# Minibinder variants against a Parabacteroides thioredoxin-like fold protein

Target sequence: MEDSTRCTVIIFSASWCQPCHKQLPVQKEIYQKLKDKVDFVTISIDEKKTIKQWQEFVKKEELPWRSLLAYQDIAGVRGKYYVPHIPHILLVYPDGNFEPFNLWEENEINKLYALTGN

Starting binder, 68 residues: MVLVRYRNKNKGQLFQLVRRKVRGRLRRVVVDERGRIIDVFLLTDQKTGRVVPLVKINGRIALLEEIN

A model of the two together, with the target as the first chain:
């Protein structure tokens, strides 16, 4: 089944991360083209005190994919998944292998399109 | 007691969120089909409040999908 072969783009972000916010229009554009073939998810590293700001941002921007909160163990998540800075994006393949992914570079975007037959 | 059941959608592996006594304290843990505790991070879906486990097993990662 095609639903068992999808890649996932995991985006690490936060309410206080302005460079993350600047990337959102490009992320939305790519998502609209690939949403039938690639899953998108954002993981917020907002601490508990800024979660409301993150939620307001998601609502205001009408984020079209789900957003998950890591507030229970931000340091653990960042350490285990090698997230030394944000914005940070992981491309996760169907077998669970993963690599960093940079949406600012056309060759990286073209790689994602090629994986989905675009 | 099983609180939530999950699947790795790409691999079909099944997992459960349960409460277990770990070092004298009840903790929410995720177990595999053999009952082994899996190293995970429990993320929270900000819209629904549901728990979404992020697992890393043998260098491979997945966001588990709730079933039932």
């Amino acid at each position: 089944m095609e639903d068992s072969t999808r890649c996932t783009v995991i985006i690490f972000s936060a309410s206080w991360c302005q460079p993350c916010h600047k990337q959102l229009p490009v992320q939305k554009e790519i998502y609209q083209k690939l949403k039938d073939k690639v899953d998108f998810v954002t993981i917020s590293i907002d601490e508990k005190k800024t979660i409301k700001q993150w939620q307001e941002f998601v609502k205001k921007e009408e984020l079209p994919w789900r957003s998950l909160l890591a507030y229970q163990d931000i340091a653990g998540v960042r350490g285990k998944y090698y997230v030394p800075h944000i914005p940070h994006i992981l491309l996760v393949y169907p077998d669970g292998n993963f690599e960093p992914f940079n949406l600012w570079e056309e060759n990286e975007i073209n790689k994602l399109y090629a994986l989905t037959g675009n | 007691m099983v609180l939530v059941r999950y699947r790795n959608k790409n691999k079909g592996q099944l997992f459960q969120l349960v409460r277990r006594k770990v070092r004298g304290r009840l903790r929410r843990v995720v177990v595999d089909e053999r009952g082994r505790i899996i190293d995970v991070f429990l993320l929270t879906d900000q819209k629904t409040g549901r728990v979404v486990p992020l697992v890393k097993i043998n260098g491979r990662i997945a966001l588990l999908e709730e079933i039932n």

The target was a thioredoxin-like fold domain-containing protein from Parabacteroides, possibly a single domain of it. The binder's fourth strand and the following loop formed backbone hydrogen bonds with target Leu69 and Ser67. Nonpolar binder side chains covered target Leu68, Tyr81, Val92 and Phe98, while salt bridges reached target Asp39, Lys80 and Asp95.

All structures and outcomes here are model predictions, untested by experiment. Each candidate was compared with the parent sequence, meaning the best design up to that point.

## Leu54Asn

The Leu54Asn variant's predicted engagement with the target fell sharply. In the binder's fifth strand, leucine had rested against target Tyr81. Asparagine still touched and hydrogen-bonded to that residue, but binder Lys56 lost its packing against target Tyr81 and Phe98. A polar amide was probably costly in these nonpolar surroundings, and leucine stayed.

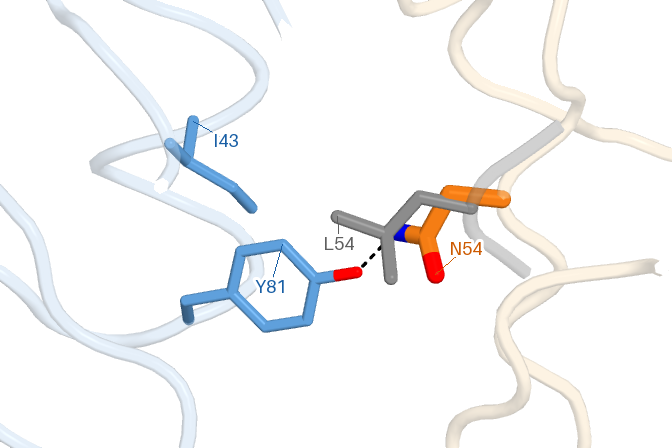
Leu54Asn near target Ile43 and Tyr81, with the old side chain gray, the new one orange and target residues blue. Dashes in these pictures mark polar contacts in a single prediction; some don't hold up in repeat predictions, and the text doesn't count them.

## Thr44Leu

The computed binding outcome for Thr44Leu was a wash. This fourth-strand position gave up a hydrogen bond to target Gln72 and gained packing against target Leu69. Its backbone bond to Leu69 survived, which may explain the tolerance. The change was not kept.

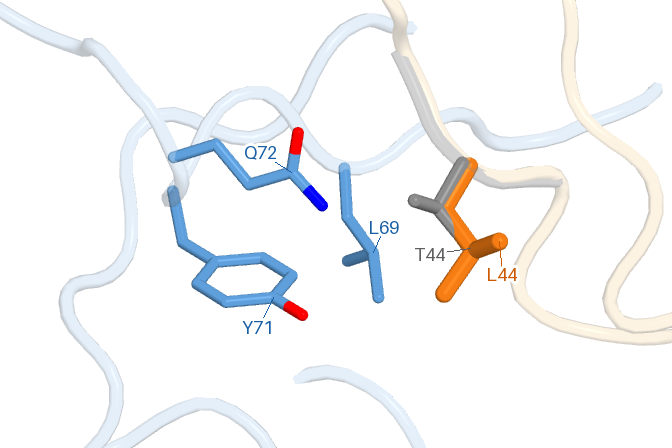
Thr44Leu beside target Leu69, Tyr71 and Gln72.

## Asn10Ser

Think of Asn10Ser as neutral for predicted binding. The smaller loop residue preserved a hydrogen bond to the backbone of target Pro94 but lost asparagine's packing against target Ser4 and Pro94. That packing apparently mattered little, and the parent sequence stood.

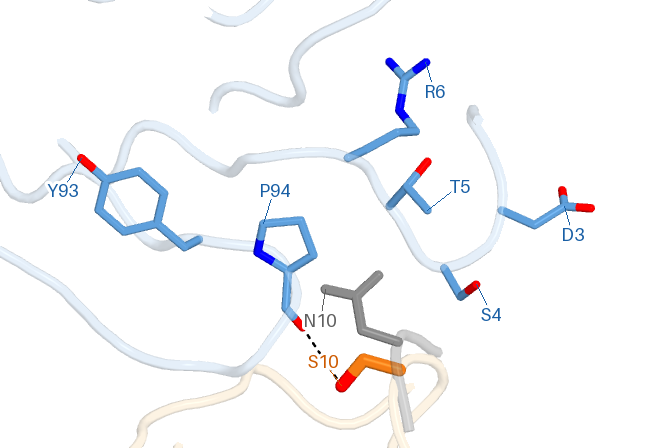
Asn10Ser with target Ser4, Arg6, Pro94 and their neighbors.

## Val40Ser

With Val40Ser, modelled engagement intensified, and this candidate became the parent sequence. Neither residue at this fourth-strand position made lasting contact with the target, so the contacts do not explain the gain. Elsewhere, binder Arg60 settled against target Asp95. Binder Lys56 lost the same packing as with Leu54Asn, suggesting that this loss alone had not caused that earlier drop.

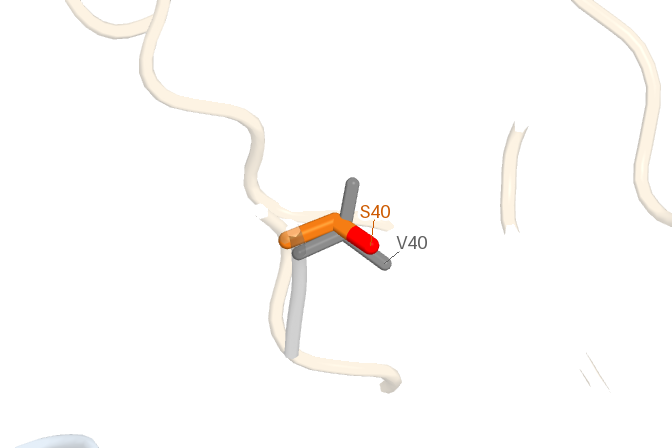
Val40Ser, with no target residue near enough to be drawn.

## Thr44Leu + Ile61Leu

Against the new parent sequence, Thr44Leu + Ile61Leu came out even in predicted binding. Binder Leu44 lay against target Leu69 and Tyr71. In the sixth strand, Leu61 retained isoleucine's contacts with target Tyr81, Val92 and Phe98 and its backbone bond to target Gly96, while also reaching target Ile10. The extra nonpolar contact brought no clear benefit, and neither change was kept.

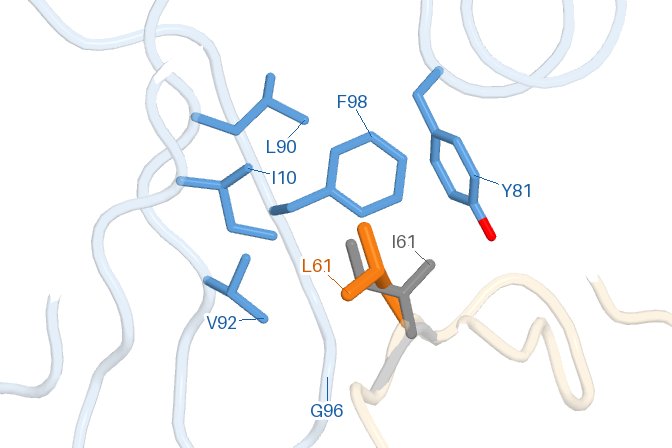
Ile61Leu among target Ile10, Tyr81, Val92 and Phe98.

## Asn10Tyr

Asn10Tyr is best read as neutral for computed binding. In the parent sequence, asparagine touched target Ser4 and Pro94 and hydrogen-bonded to the backbone of target Arg6. Tyrosine only grazed that area, apparently finding no snug place for its ring, and was set aside.

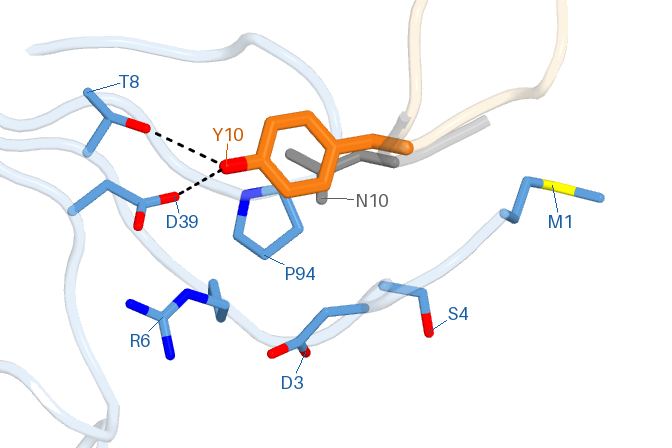
Asn10Tyr near target Ser4, Arg6, Asp39 and Pro94.

## Arg60Ala

The Arg60Ala variant's engagement was predicted to hold steady. Shortening this sixth-strand residue removed its salt bridge, hydrogen bond and packing with target Asp95, leaving contact with target Gly96. Binder Thr44 regained its bond to target Gln72. Salt bridges often add little where water competes for the charges, which may have applied here. Arginine stayed.

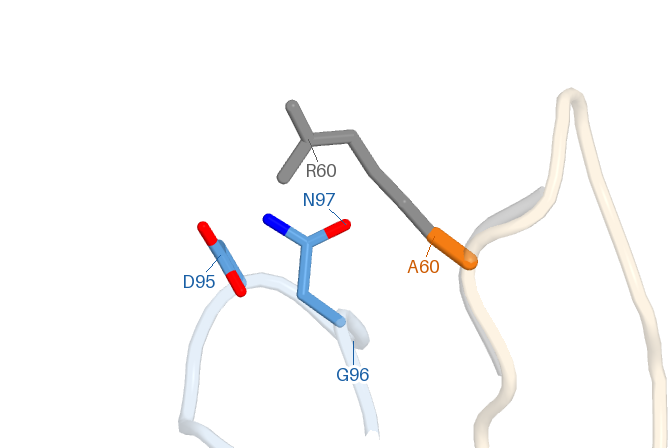
Arg60Ala beside target Asp95, Gly96 and Asn97.

## Glu65Met

For Glu65Met, the modelled binding outcome was a draw. Neither glutamate nor methionine held a consistent target contact from this loop, so the nonpolar replacement probably had little to bury itself against. The bond from binder Thr44 to target Gln72 appeared again, but the change was not carried forward.

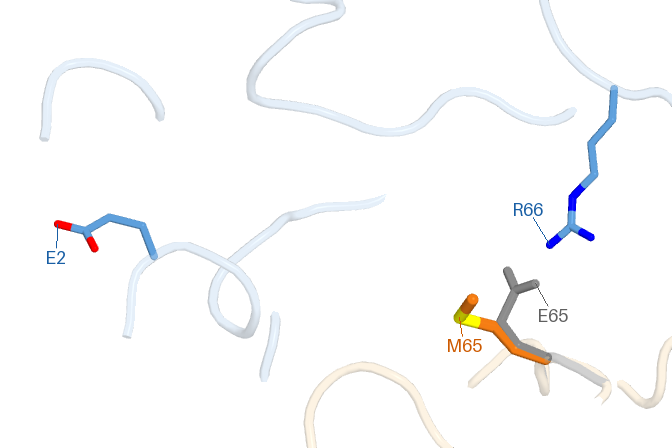
Glu65Met with target Glu2 and Arg66.

## Lys9Glu + Leu42Phe

Treat Lys9Glu + Leu42Phe as a neutral pair for predicted binding. Binder loop position 9 only brushed target Ser4 with either charge, and the fourth-strand phenylalanine merely skimmed target Leu69 and Gln72. Both seemed too peripheral for charge or size to count for much, and the parent sequence remained.

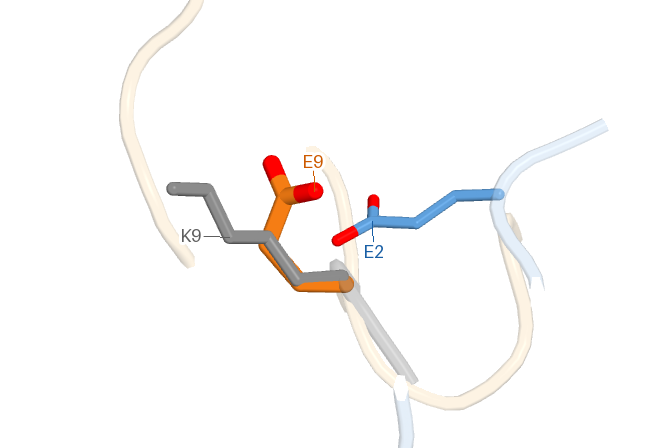
Lys9Glu near target Glu2.

## Asn10Phe

Computed engagement stayed level with Asn10Phe. The ring lay across target Pro94, Asp95 and Gly96, giving up asparagine's contact with target Ser4 and its bond to the backbone of target Arg6. New packing may have offset the loss, or this position may simply have contributed little. Asparagine was retained.

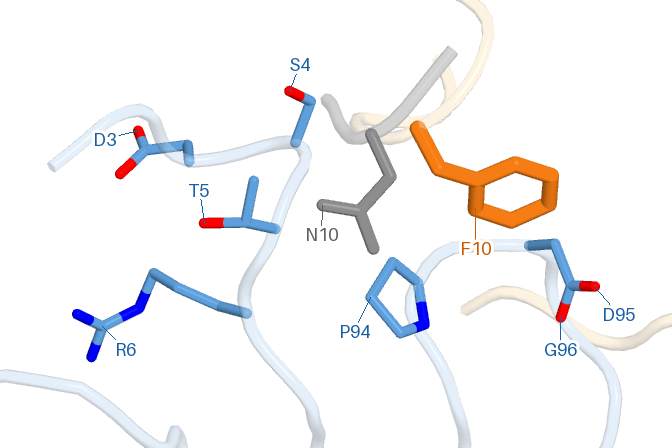
Asn10Phe with target Ser4, Arg6, Pro94, Asp95 and Gly96.

## Asn10Ser + Leu63Pro

The predicted result for Asn10Ser + Leu63Pro was neither a gain nor a loss. Binder Ser10 touched target Thr5 and made a backbone hydrogen bond to it. In the sixth strand, proline lost leucine's packing against target Val41 and Leu68, while binder Leu43 and Thr44 picked up target Leu69. Proline usually suits strands poorly, so the new contacts may have masked a cost. The pair was not kept.

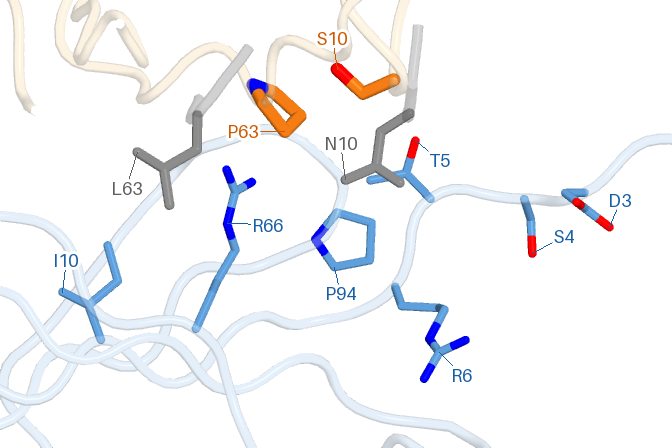
Asn10Ser + Leu63Pro with target Thr5, Ile10, Arg66 and Pro94.

## Phe41Leu

Think of Phe41Leu as an even swap for modelled binding. This fourth-strand phenylalanine had touched target Asp73, Gly76, Val77, Lys80 and Tyr81, and leucine kept all but Lys80. Binder Gln46 also gained hydrogen bonds to target Trp54 and Ser67. The aromatic ring looked dispensable, though the parent sequence was unchanged.

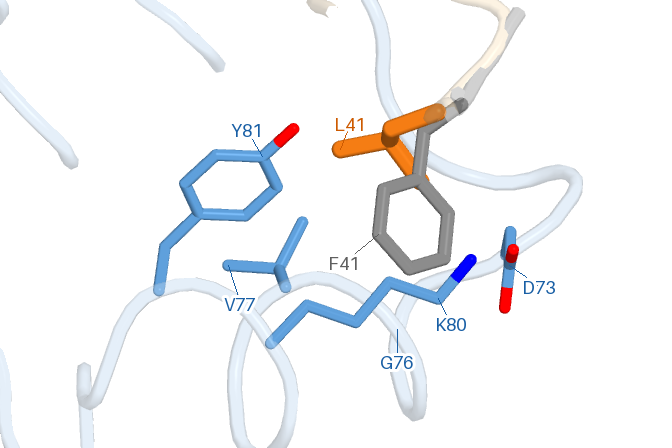
Phe41Leu against target Asp73, Gly76, Val77, Lys80 and Tyr81.

## Lys9His + Ile61Leu

The Lys9His + Ile61Leu variant's expected engagement remained about the same. Histidine, like lysine, made only glancing contact with target Ser4. Binder Leu61 again preserved the packing against target Tyr81, Val92 and Phe98 and the backbone bond to target Gly96, suggesting that either aliphatic shape fitted. Neither change was adopted.

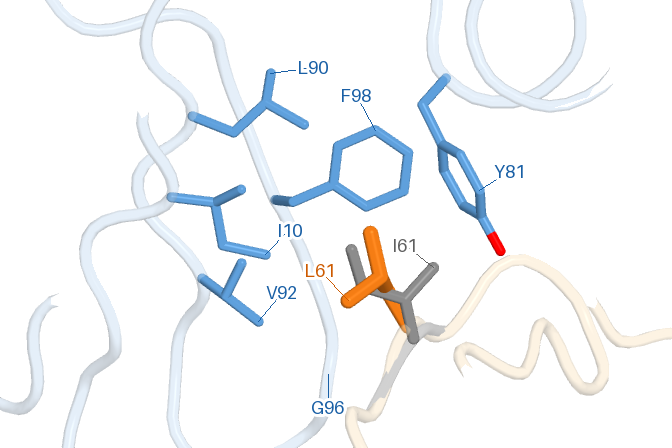
Ile61Leu beside target Tyr81, Val92, Gly96 and Phe98.

## Lys11Ser + Thr44Glu

The computed binding outcome for Lys11Ser + Thr44Glu was a gain, and both changes entered the parent sequence. In the binder loop, serine gave up lysine's packing and hydrogen bond with target Asp95. Binder Glu44 kept the backbone bond to target Leu69, lay along target Leu69 and Tyr71, and hydrogen-bonded to Tyr71.

Glutamate can pack with its methylene groups while accepting a hydrogen bond at its tip, which leucine could not do. That is a plausible explanation, but neither change was tried alone, so the credit belongs to the pair.

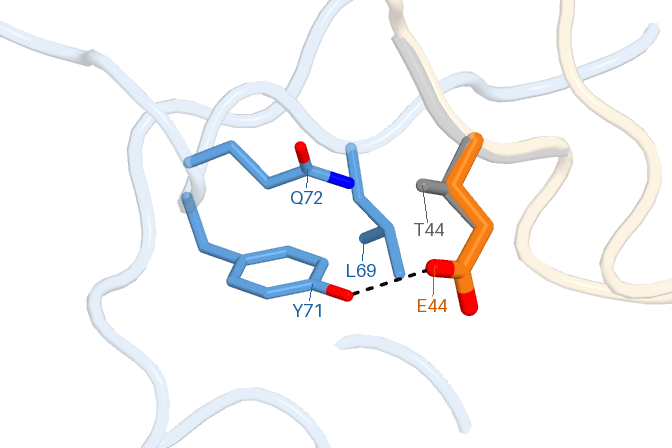
Thr44Glu with target Leu69, Tyr71 and Gln72.

## Phe41Ser

Count Phe41Ser as an upgrade to predicted binding, and one that was carried forward. Serine surrendered the ring's broad contact with the target but still touched target Tyr81, now hydrogen-bonding to it through both backbone and side chain. Binder Asp39 also gained packing against target Lys80, and binder Leu54 against target Ile10. Since leucine had been neutral here, the benefit may have come from the polar bonds or from a closer fit around a much smaller residue.

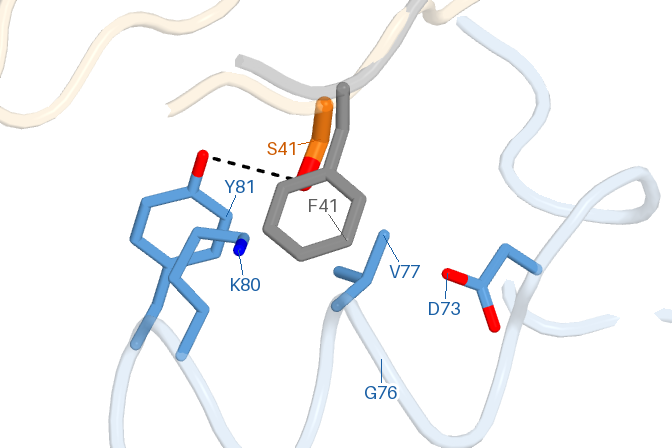
Phe41Ser near target Asp73, Gly76, Val77, Lys80 and Tyr81.

## Asp39Ile + Leu63Val

With Asp39Ile + Leu63Val, modelled engagement held steady. Binder loop residue 39 lost its salt bridge to target Lys80 but still touched it. Valine lost leucine's close fit against target Val41 and Leu68, while binder Glu65 gained a salt bridge to target Arg66. The losses were apparently minor or compensated, and the pair was not kept.

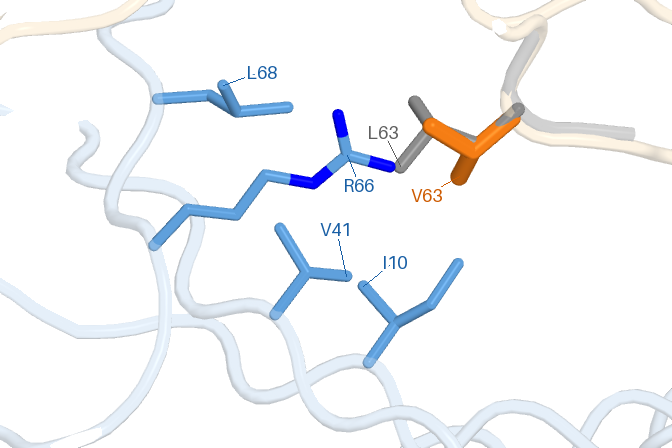
Leu63Val among target Ile10, Val41, Arg66 and Leu68.

## Leu63Trp

Relative to the parent sequence, the predicted binding outcome for Leu63Trp was a large loss. Tryptophan kept contact with target Val41 and reached target Ile10, but left target Leu68. Binder Lys9 lost its salt bridge to target Asp39, and binder Asn10 its bond to target Arg6, while new polar contacts formed with target Lys80 and Arg66. Because the smaller proline and valine had been tolerated in paired changes, the bulky indole probably shifted the binder out of position. Leucine stayed.

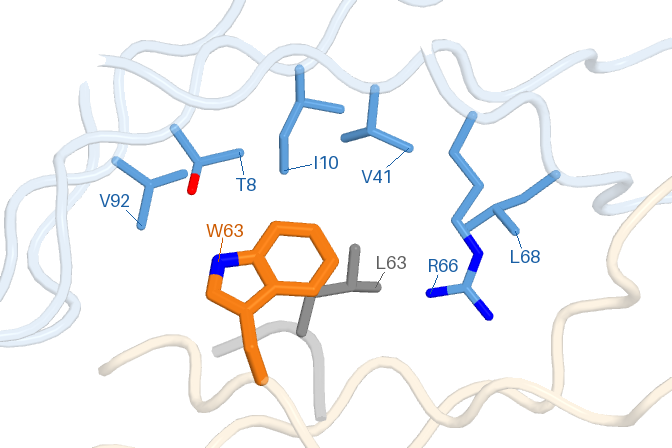
Leu63Trp with target Ile10, Val41, Arg66, Leu68 and Val92.

## The resulting sequence

The best design carried Lys11Ser + Val40Ser + Phe41Ser + Thr44Glu and ranked far above the start in predicted binding, with a confidently modelled interface.

Final binder: MVLVRYRNKNSGQLFQLVRRKVRGRLRRVVVDERGRIIDSSLLEDQKTGRVVPLVKINGRIALLEEIN

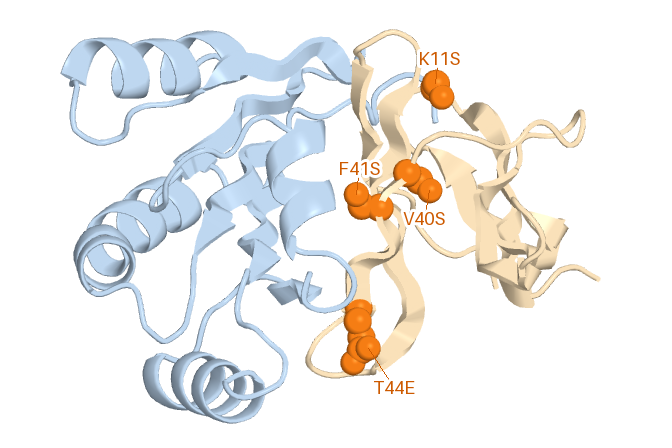
The whole final complex, with the target pale blue, the binder pale orange and side chains that differ from the start as orange spheres.

## What this target wants from a binder

The predictions favored backbone pairing supported by medium-sized nonpolar side chains. Binder positions 44, 46 and 61 bonded to the backbones of target Leu69, Ser67 and Gly96, respectively. Binder Leu43, Val52 and Leu63 covered target Leu68, while binder Leu54 and Ile61 met target Tyr81. Leucine also appeared acceptable at position 61. Positions 43, 46 and 52 were never varied, so their importance is inferred from contacts alone.

Around that core, the models favored serine at binder position 41, bonding to target Tyr81, and serine at 40, for reasons the contacts left unclear. They also favored glutamate at binder position 44, reaching target Tyr71, together with serine at 11.

The changes to avoid, on these predictions, were polar asparagine at binder position 54 and bulky tryptophan at 63. Binder positions 9, 10, 39, 42, 60 and 65 tolerated the replacements tried, some only tested in pairs, and none of those candidates showed a clear computed benefit.